Nanobody variants against a streptococcal bacteriocin immunity protein

The target, a bacteriocin immunity protein from Streptococcus: MRKAKEKELLHLLQEVYHLDTTKKDEKFSQLILSTVYKIENGKNASIECVRLIPFLNQYLLSAPSKELVDLQTFLQRESNFYRGWISFFSWF

The starting nanobody, numbered sequentially along its chain: QVQLQESGGGLVQAGGSLRLSCAASRSLSSSLGMNWYRQPPGMQRELVATIEILGKLDYADSVKGRFTISRDRARNTVYLQMNSLKPEDTGVYYCNALVQDLDSDRQYDYWGQGTQVTVSS

A model of the two together, with the target as the first chain:
């Protein structure tokens, strides 16, 4: 992921982190912090965000927000790794 | 690995101010959060202030409105501005950094050696 896109991703993660629904979910809050921390320390952003997908899917159904939609849209648009992940799991 | 060094402690009259500094040997973005703790005489260490990697601030109730945590990422330094000091603020103040192992998600702390703050009546 290019540096400019990484900055956009970190901003989107910060916006989701500060949602009231996220603050009430300790597991999701901690996962976002860990994801940001790992990305800032050089880990692959596409790989690290995979763990967020179940939470995004859950909250987009139960408590949708612009911040959640924007983050999901970004991940879908920028994520060739979703195709790799889907192919890998489909093989199993 | 993070090395932390506190400075700025000393003796001050009640109602006075001090600014503590905590210099980190690595970028502050390499930690999940930076914290100030204090240990009053004869008591256990207690959390005073927190600044998280995403900018969330938190304070102990006893210092809200009087203390301000801040950071300068370019200088790898965290500050604690302490205003309207009271004798009960006396103690050793410690800087703390929470980090995470990049492969296992295990969290662990780095601590400074502490700086003495003494507030006289």
């Amino acid at each position: 992921m290019r540096k400019a896109k990484e900055k956009e991703l970190l901003h989107l993660l910060q916006e989701v982190y500060h949602l009231d629904t996220t603050k009430k979910d300790e597991k999701f809050s901690q996962l976002i912090l860990s994801t940001v921390y790992k990305i800032e320390n050089g880990k692959n952003a596409s790989i690290e965000c995979v763990r967020l997908i179940p939470f995004l899917n859950q909250y987009l159904l139960s408590a949708p927000s612009k911040e959640l939609v924007d983050l999901q849209t970004f991940l879908q648009r920028e994520s060739n790794f979703y195709r790799g992940w889907i192919s890998f799991f489909s093989w199993f | 690995q993070v090395q932390l060094q506190e400075s700025g402690g000393g003796l001050v009259q009640a109602g006075g101010s001090l600014r503590l500094s905590c210099a980190a040997s690595r970028s502050l973005s390499s930690s999940l959060g930076m914290n100030w703790y204090r240990q009053p005489p004869g008591m256990q260490r207690e959390l005073v202030a927190t600044i998280e990697i995403l900018g969330k601030l938190d304070y102990a109730d006893s210092v809200k409105g009087r203390f301000t945590i801040s950071r300068d990422r370019a200088r790898n330094t965290v500050y604690l501005q302490m205003n309207s000091l009271k004798p009960e603020d006396t103690g050793v103040y410690y800087c703390n950094a929470l980090v995470q192992d990049l492969d296992s998600d295990r969290q662990y702390d780095y601590w400074g050696q502490g700086t003495q703050v003494t507030v006289s009546s």

All structures and effects on binding here are computed, and none was measured.

What happens when the nanobody receives L32→K + L54→S? Predicted binding is weaker. The replacements put a charge in CDR1 and a small polar group in CDR2, each in place of a leucine. Neither the start nor this variant can be placed reliably on the target, so contacts offer no explanation.

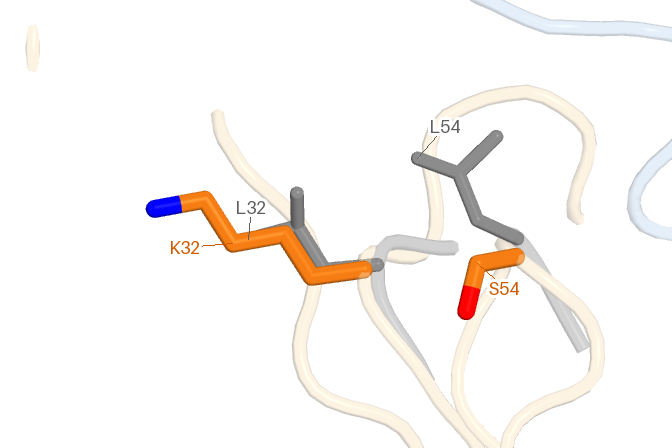
L32→K + L54→S with the old binder laid onto the new pose and no target residue in range, in a scheme of gray for old side chains, orange for new and blue for any target residues. Only one of the repeated predictions is pictured each time, with dashes for its possible hydrogen bonds; the text follows the consensus of the predictions, so the two can differ.

How does S29→Y in CDR1 compare with the start? It is predicted to bind more weakly. An aromatic ring offers far more surface than serine, but the pose stays too uncertain to say what it meets.

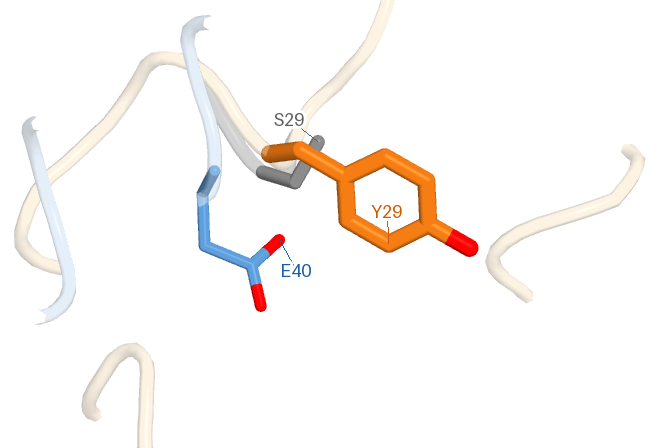
S29→Y, shown with target E40.

What about L32→V, also in CDR1? Modelled binding weakens. Valine keeps the position hydrophobic while shortening its reach, though without a dependable pose the loss cannot be traced to a contact.

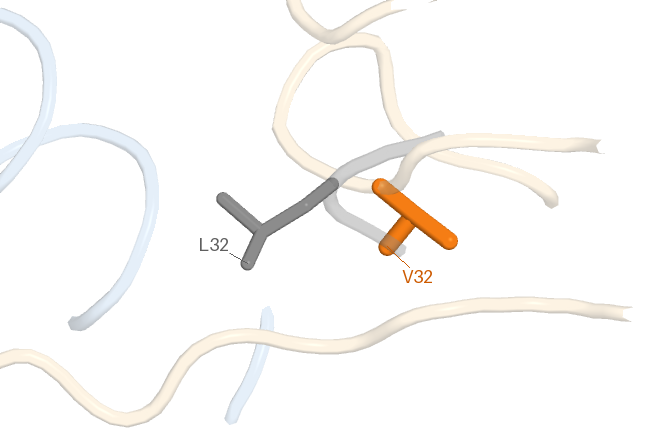
L32→V, with the old binder laid onto the new pose and no target residue near enough to draw.

What does S29→R + V99→P do? The pair gives weaker predicted binding. Arginine adds a long, positive side chain to CDR1 and proline constrains the CDR3 backbone. The placement remains unresolved, and their effects cannot be separated.

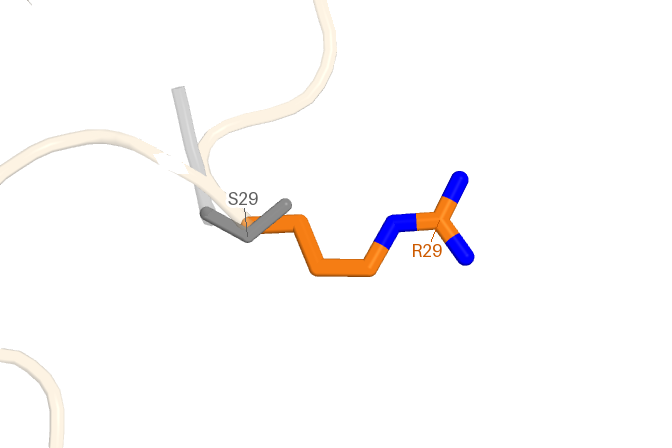
S29→R, with the old binder laid onto the new pose and no target residue nearby.

How does L32→F + L102→P fare? Binding is computed to be weaker, and the start remains the running best. CDR1 gains an aromatic ring and CDR3 trades a leucine for a rigid proline, but no trustworthy interface emerges to show which matters.

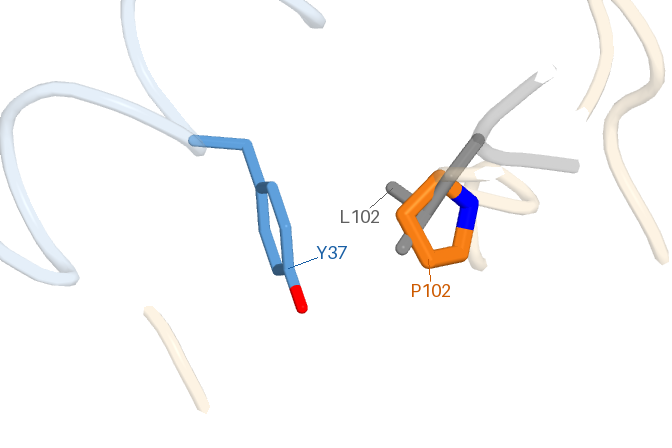
L102→P beside target Y37, with the old binder laid onto the new pose.

What follows from S31→I + E52→D? Predicted binding is much stronger, and this variant becomes the running best, with both replacements carried forward. The nanobody now has a defined position on a largely helical patch of the target. In CDR2, D52 hydrogen bonds to target Y17 and rests against both that tyrosine and L33, while I31 in CDR1 only grazes target Y37.

Aspartate is one carbon shorter than glutamate, which may put its carboxylate at a better distance from Y17. Isoleucine could also help by shaping CDR1, however, and the gain belongs to the two together.

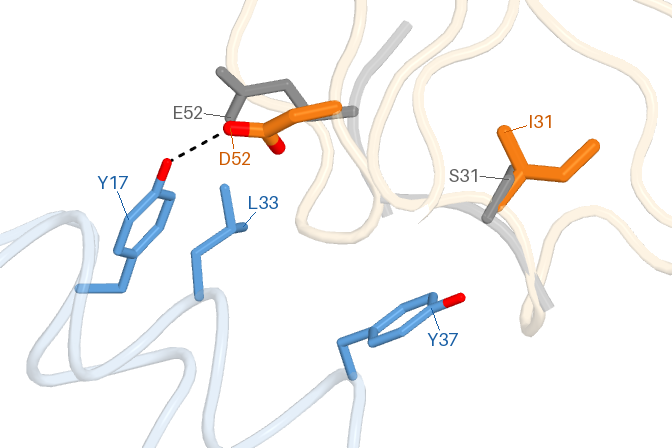
S31→I + E52→D, with target Y17, L33 and Y37.

What is the effect of D105→H in CDR3? Predicted binding becomes much weaker. In the running best, D105 forms salt bridges with target K38 and R51. Histidine has no negative charge to offer these positive side chains, which probably explains why the variant loses its well-defined pose.

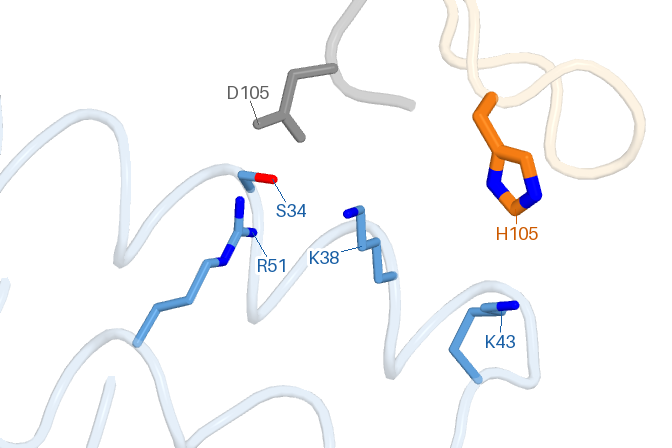
D105→H laid onto the earlier design's pose, with target S34, K38, K43 and R51.

And the neighbouring position, with S104→Y? This variant is expected to bind more weakly. Neither the serine nor the tyrosine keeps up any contact with the target, so the interface gives no direct reason.

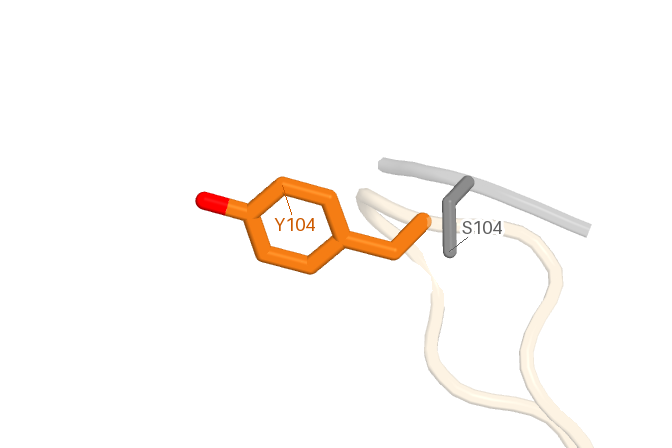
S104→Y, with no target residue close enough to draw.

What does D52→G do in CDR2? It leaves predicted binding far weaker. Glycine has no side chain to supply the aspartate's hydrogen bond to target Y17 or its packing against Y17 and L33, and the pose becomes uncertain. Glycine may also loosen the loop. As a lone replacement, it shows that the running best depends on D52 in the predictions.

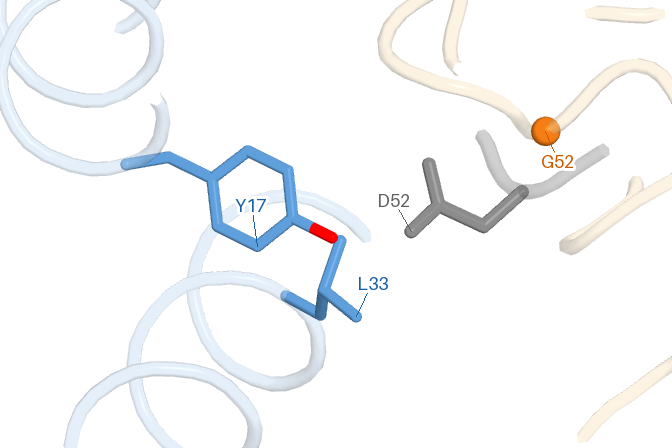
D52→G, with target Y17 and L33.

How does L102→D in CDR3 turn out? Modelled binding is weaker. The leucine lies against target Y37, K38 and N41, and the aspartate exchanges all of that for a salt bridge with target K43.

Other contacts shift too. Binder S29 and S30 lose their backbone hydrogen bonds to target N41 and Y37, although binder R26 gains a hydrogen bond to Y37. Binder I53 moves from target L33 to V36, and binder D105 comes close to the like-charged target E48. The new charge pair apparently cannot repay the lost packing and this rearrangement.

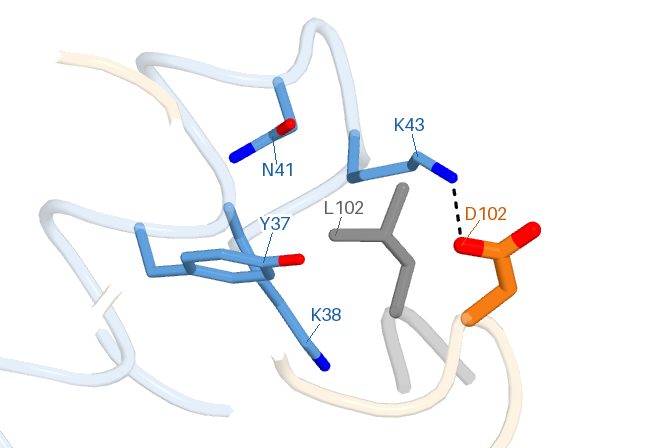
L102→D, with target Y37, K38, N41 and K43.

Where does G55→L leave the design? Predicted binding is essentially unchanged, and the running best keeps its glycine. This CDR2 residue only brushes target H18, and leucine adds an equally faint touch on target Q14. The position seems to lie at the rim, where there is room for a side chain but little for it to bury against.

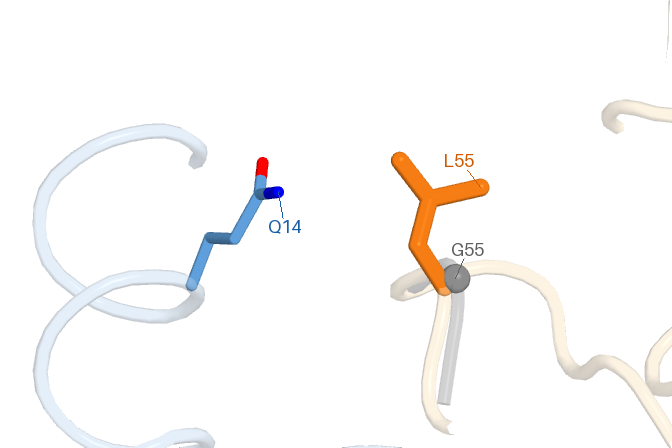
G55→L, with target Q14.

What comes of S30→N + S104→T? Together they make computed binding much weaker. Binder S30 in CDR1 hydrogen bonds to target Y37 through its backbone, while S104 in CDR3 has no lasting partner. Asparagine could in principle make the same backbone bond, yet the variant has no reliable pose. Either of the slightly larger side chains might disturb its loop.

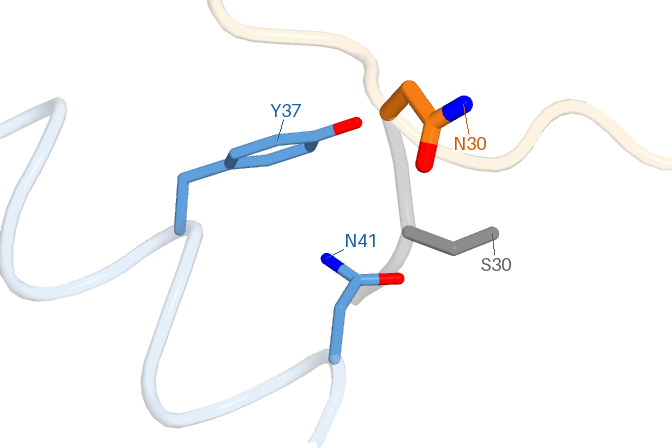
S30→N, with target Y37 and N41.

What about S30→D + L102→I? Binding is predicted to be far weaker. Binder D30 retains the backbone hydrogen bond to target Y37, and I102 still sits against Y37 and N41, though it swaps target K38 for K43. These modest changes do not account for so large a loss. The added charge in CDR1 or the different branching in CDR3 could be responsible.

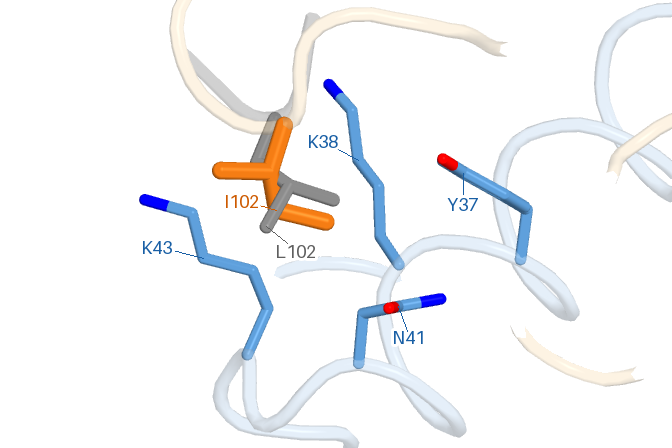
L102→I, with target Y37, K38, N41 and K43.

How does S104→Q behave on its own? Predicted binding is much weaker, and the nanobody can no longer be placed with confidence. The serine had no regular target contact to lose. Every variant with a larger residue here has fared worse, so serine may help the loop position its interacting neighbours, including D105, though that is only an inference.

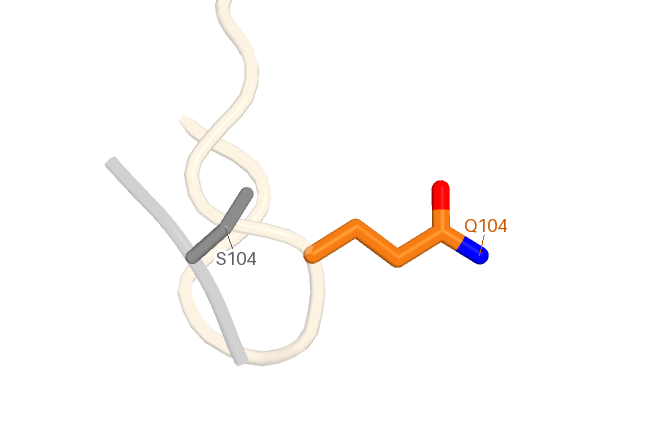
S104→Q laid onto the earlier design's pose, with no target residue in range.

What does I53→L change in CDR2? Predicted binding is stronger, and the replacement is carried forward in a new running best. Isoleucine contacts target L33 and Y37, whereas leucine contacts V36 and Y37. The two side chains are the same size and both hydrophobic, but leucine branches farther from the backbone. That shape probably fits better against this nonpolar side of the target helix.

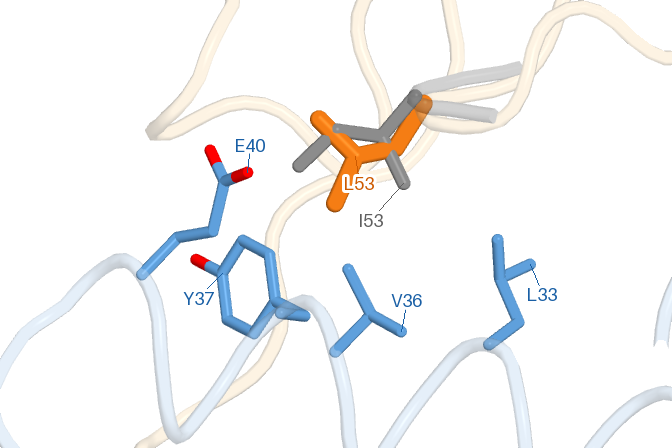
I53→L, with target L33, V36, Y37 and E40.

What happens with D52→E + L54→F? The variant is expected to bind far more weakly than the running best, and its pose is uncertain. Binder D52 had its hydrogen bond to target Y17 and its contacts with Y17 and L33. Binder L54 nestled among target Q14, Y17, L33 and V36, with a backbone hydrogen bond to H18. Both replacements enlarge closely engaged side chains, so crowding is plausible, but neither can be singled out.

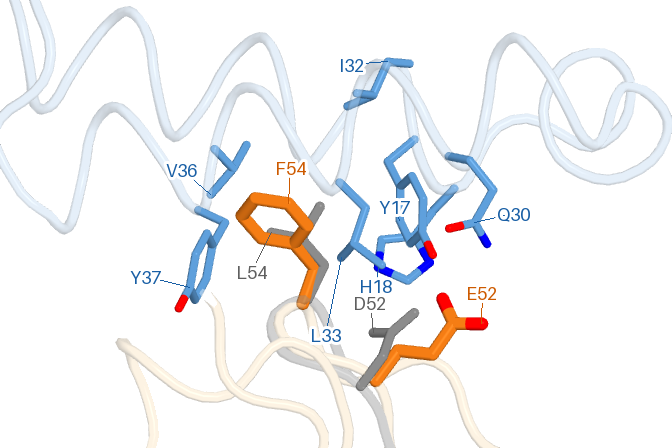
D52→E + L54→F laid onto the earlier design's pose, with target Y17, H18, Q30, I32, L33, V36 and Y37.

How does D105→Y compare? Modelled binding is much weaker. The salt bridges to target K38 and R51 give way to glancing contacts with S34 and K38, and binder S29 loses its backbone hydrogen bond to target N41. Tyrosine, like histidine, removes the carboxylate and adds a ring, and both results suggest that this spot needs a compact negative side chain.

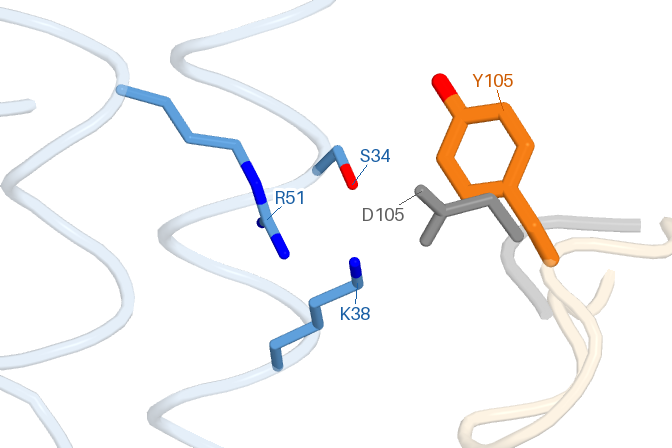
D105→Y, with target S34, K38 and R51.

What is the result of L53→F? Predicted binding turns far weaker. The leucine fits against target V36 and Y37, but with phenylalanine no convincing pose remains. All three residues seen here are hydrophobic, so size and shape probably decide the order, with the rigid ring too bulky for the space.

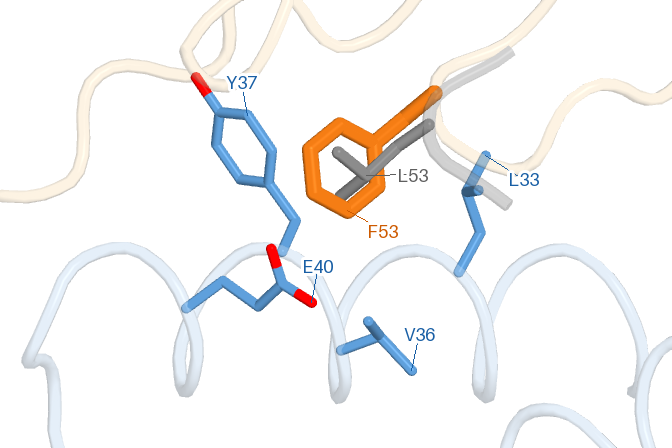
L53→F, with target L33, V36, Y37 and E40.

What does L32→Q + Q100→I bring? Computed binding is much weaker. In CDR1, Q32 still lies against target L33 and Y37, but presents a polar amide where leucine offered hydrocarbon. In CDR3, I100 keeps the packing and backbone hydrogen bond with target Y37, but cannot make the glutamine's hydrogen bond to target S34.

Elsewhere, binder S29 loses its backbone bond to target N41, D52 its packing against Y17, and D105 its salt bridge with K38, while binder L102 gains contact with target K43. Both replacements seem poorly matched to their surroundings, and their shares of the loss are unknown.

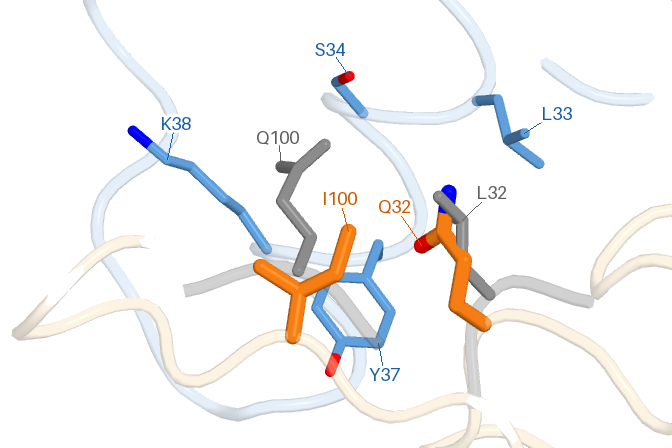
L32→Q + Q100→I, with target L33, S34, Y37 and K38.

The best design overall carries S31→I + E52→D + I53→L. Its predicted binding is much stronger than that of the start, with moderate confidence in the modelled interface.

Its sequence is: QVQLQESGGGLVQAGGSLRLSCAASRSLSSILGMNWYRQPPGMQRELVATIDLLGKLDYADSVKGRFTISRDRARNTVYLQMNSLKPEDTGVYYCNALVQDLDSDRQYDYWGQGTQVTVSS

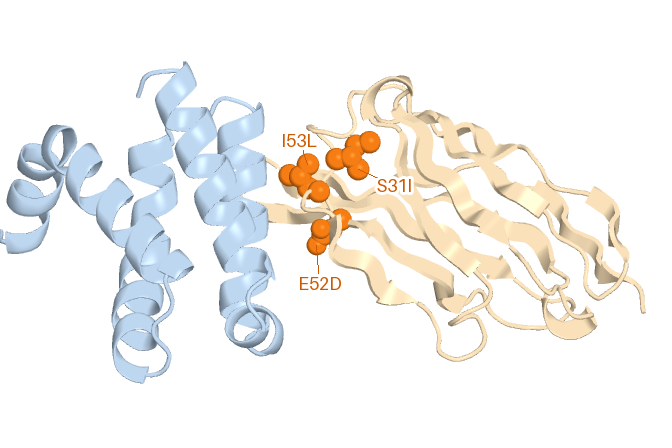
The whole final complex, with the target pale blue, the binder pale orange and the side chains that differ from the start as orange spheres.

What does this target want from a binder? The predictions favor hydrophobic side chains of leucine's size around target L33, V36 and Y37, supplied by binder L32, L53, L54 and L102. Target Y37 is the hub, meeting all three loops and hydrogen bonding to the backbones of binder S30 and Q100. The evidence for leucine is most direct at position 53, where it outdoes isoleucine and phenylalanine.

Around that core, the predictions favor short acidic side chains: binder D52 hydrogen bonding to target Y17, and binder D105 pairing with target K38 and R51. Binder D103 adds a salt bridge to target K43, and K56 rests against Y17, although neither was varied. Polar contacts complete the interface, from binder Q100 to target S34 and from binder S29 and S30 to target N41.

The predictions argue against stripping the side chain from binder position 52, putting a ring at 53 or 105, trading the packing of L102 for a charge, or enlarging S104, even though it makes no consistent contact with the target.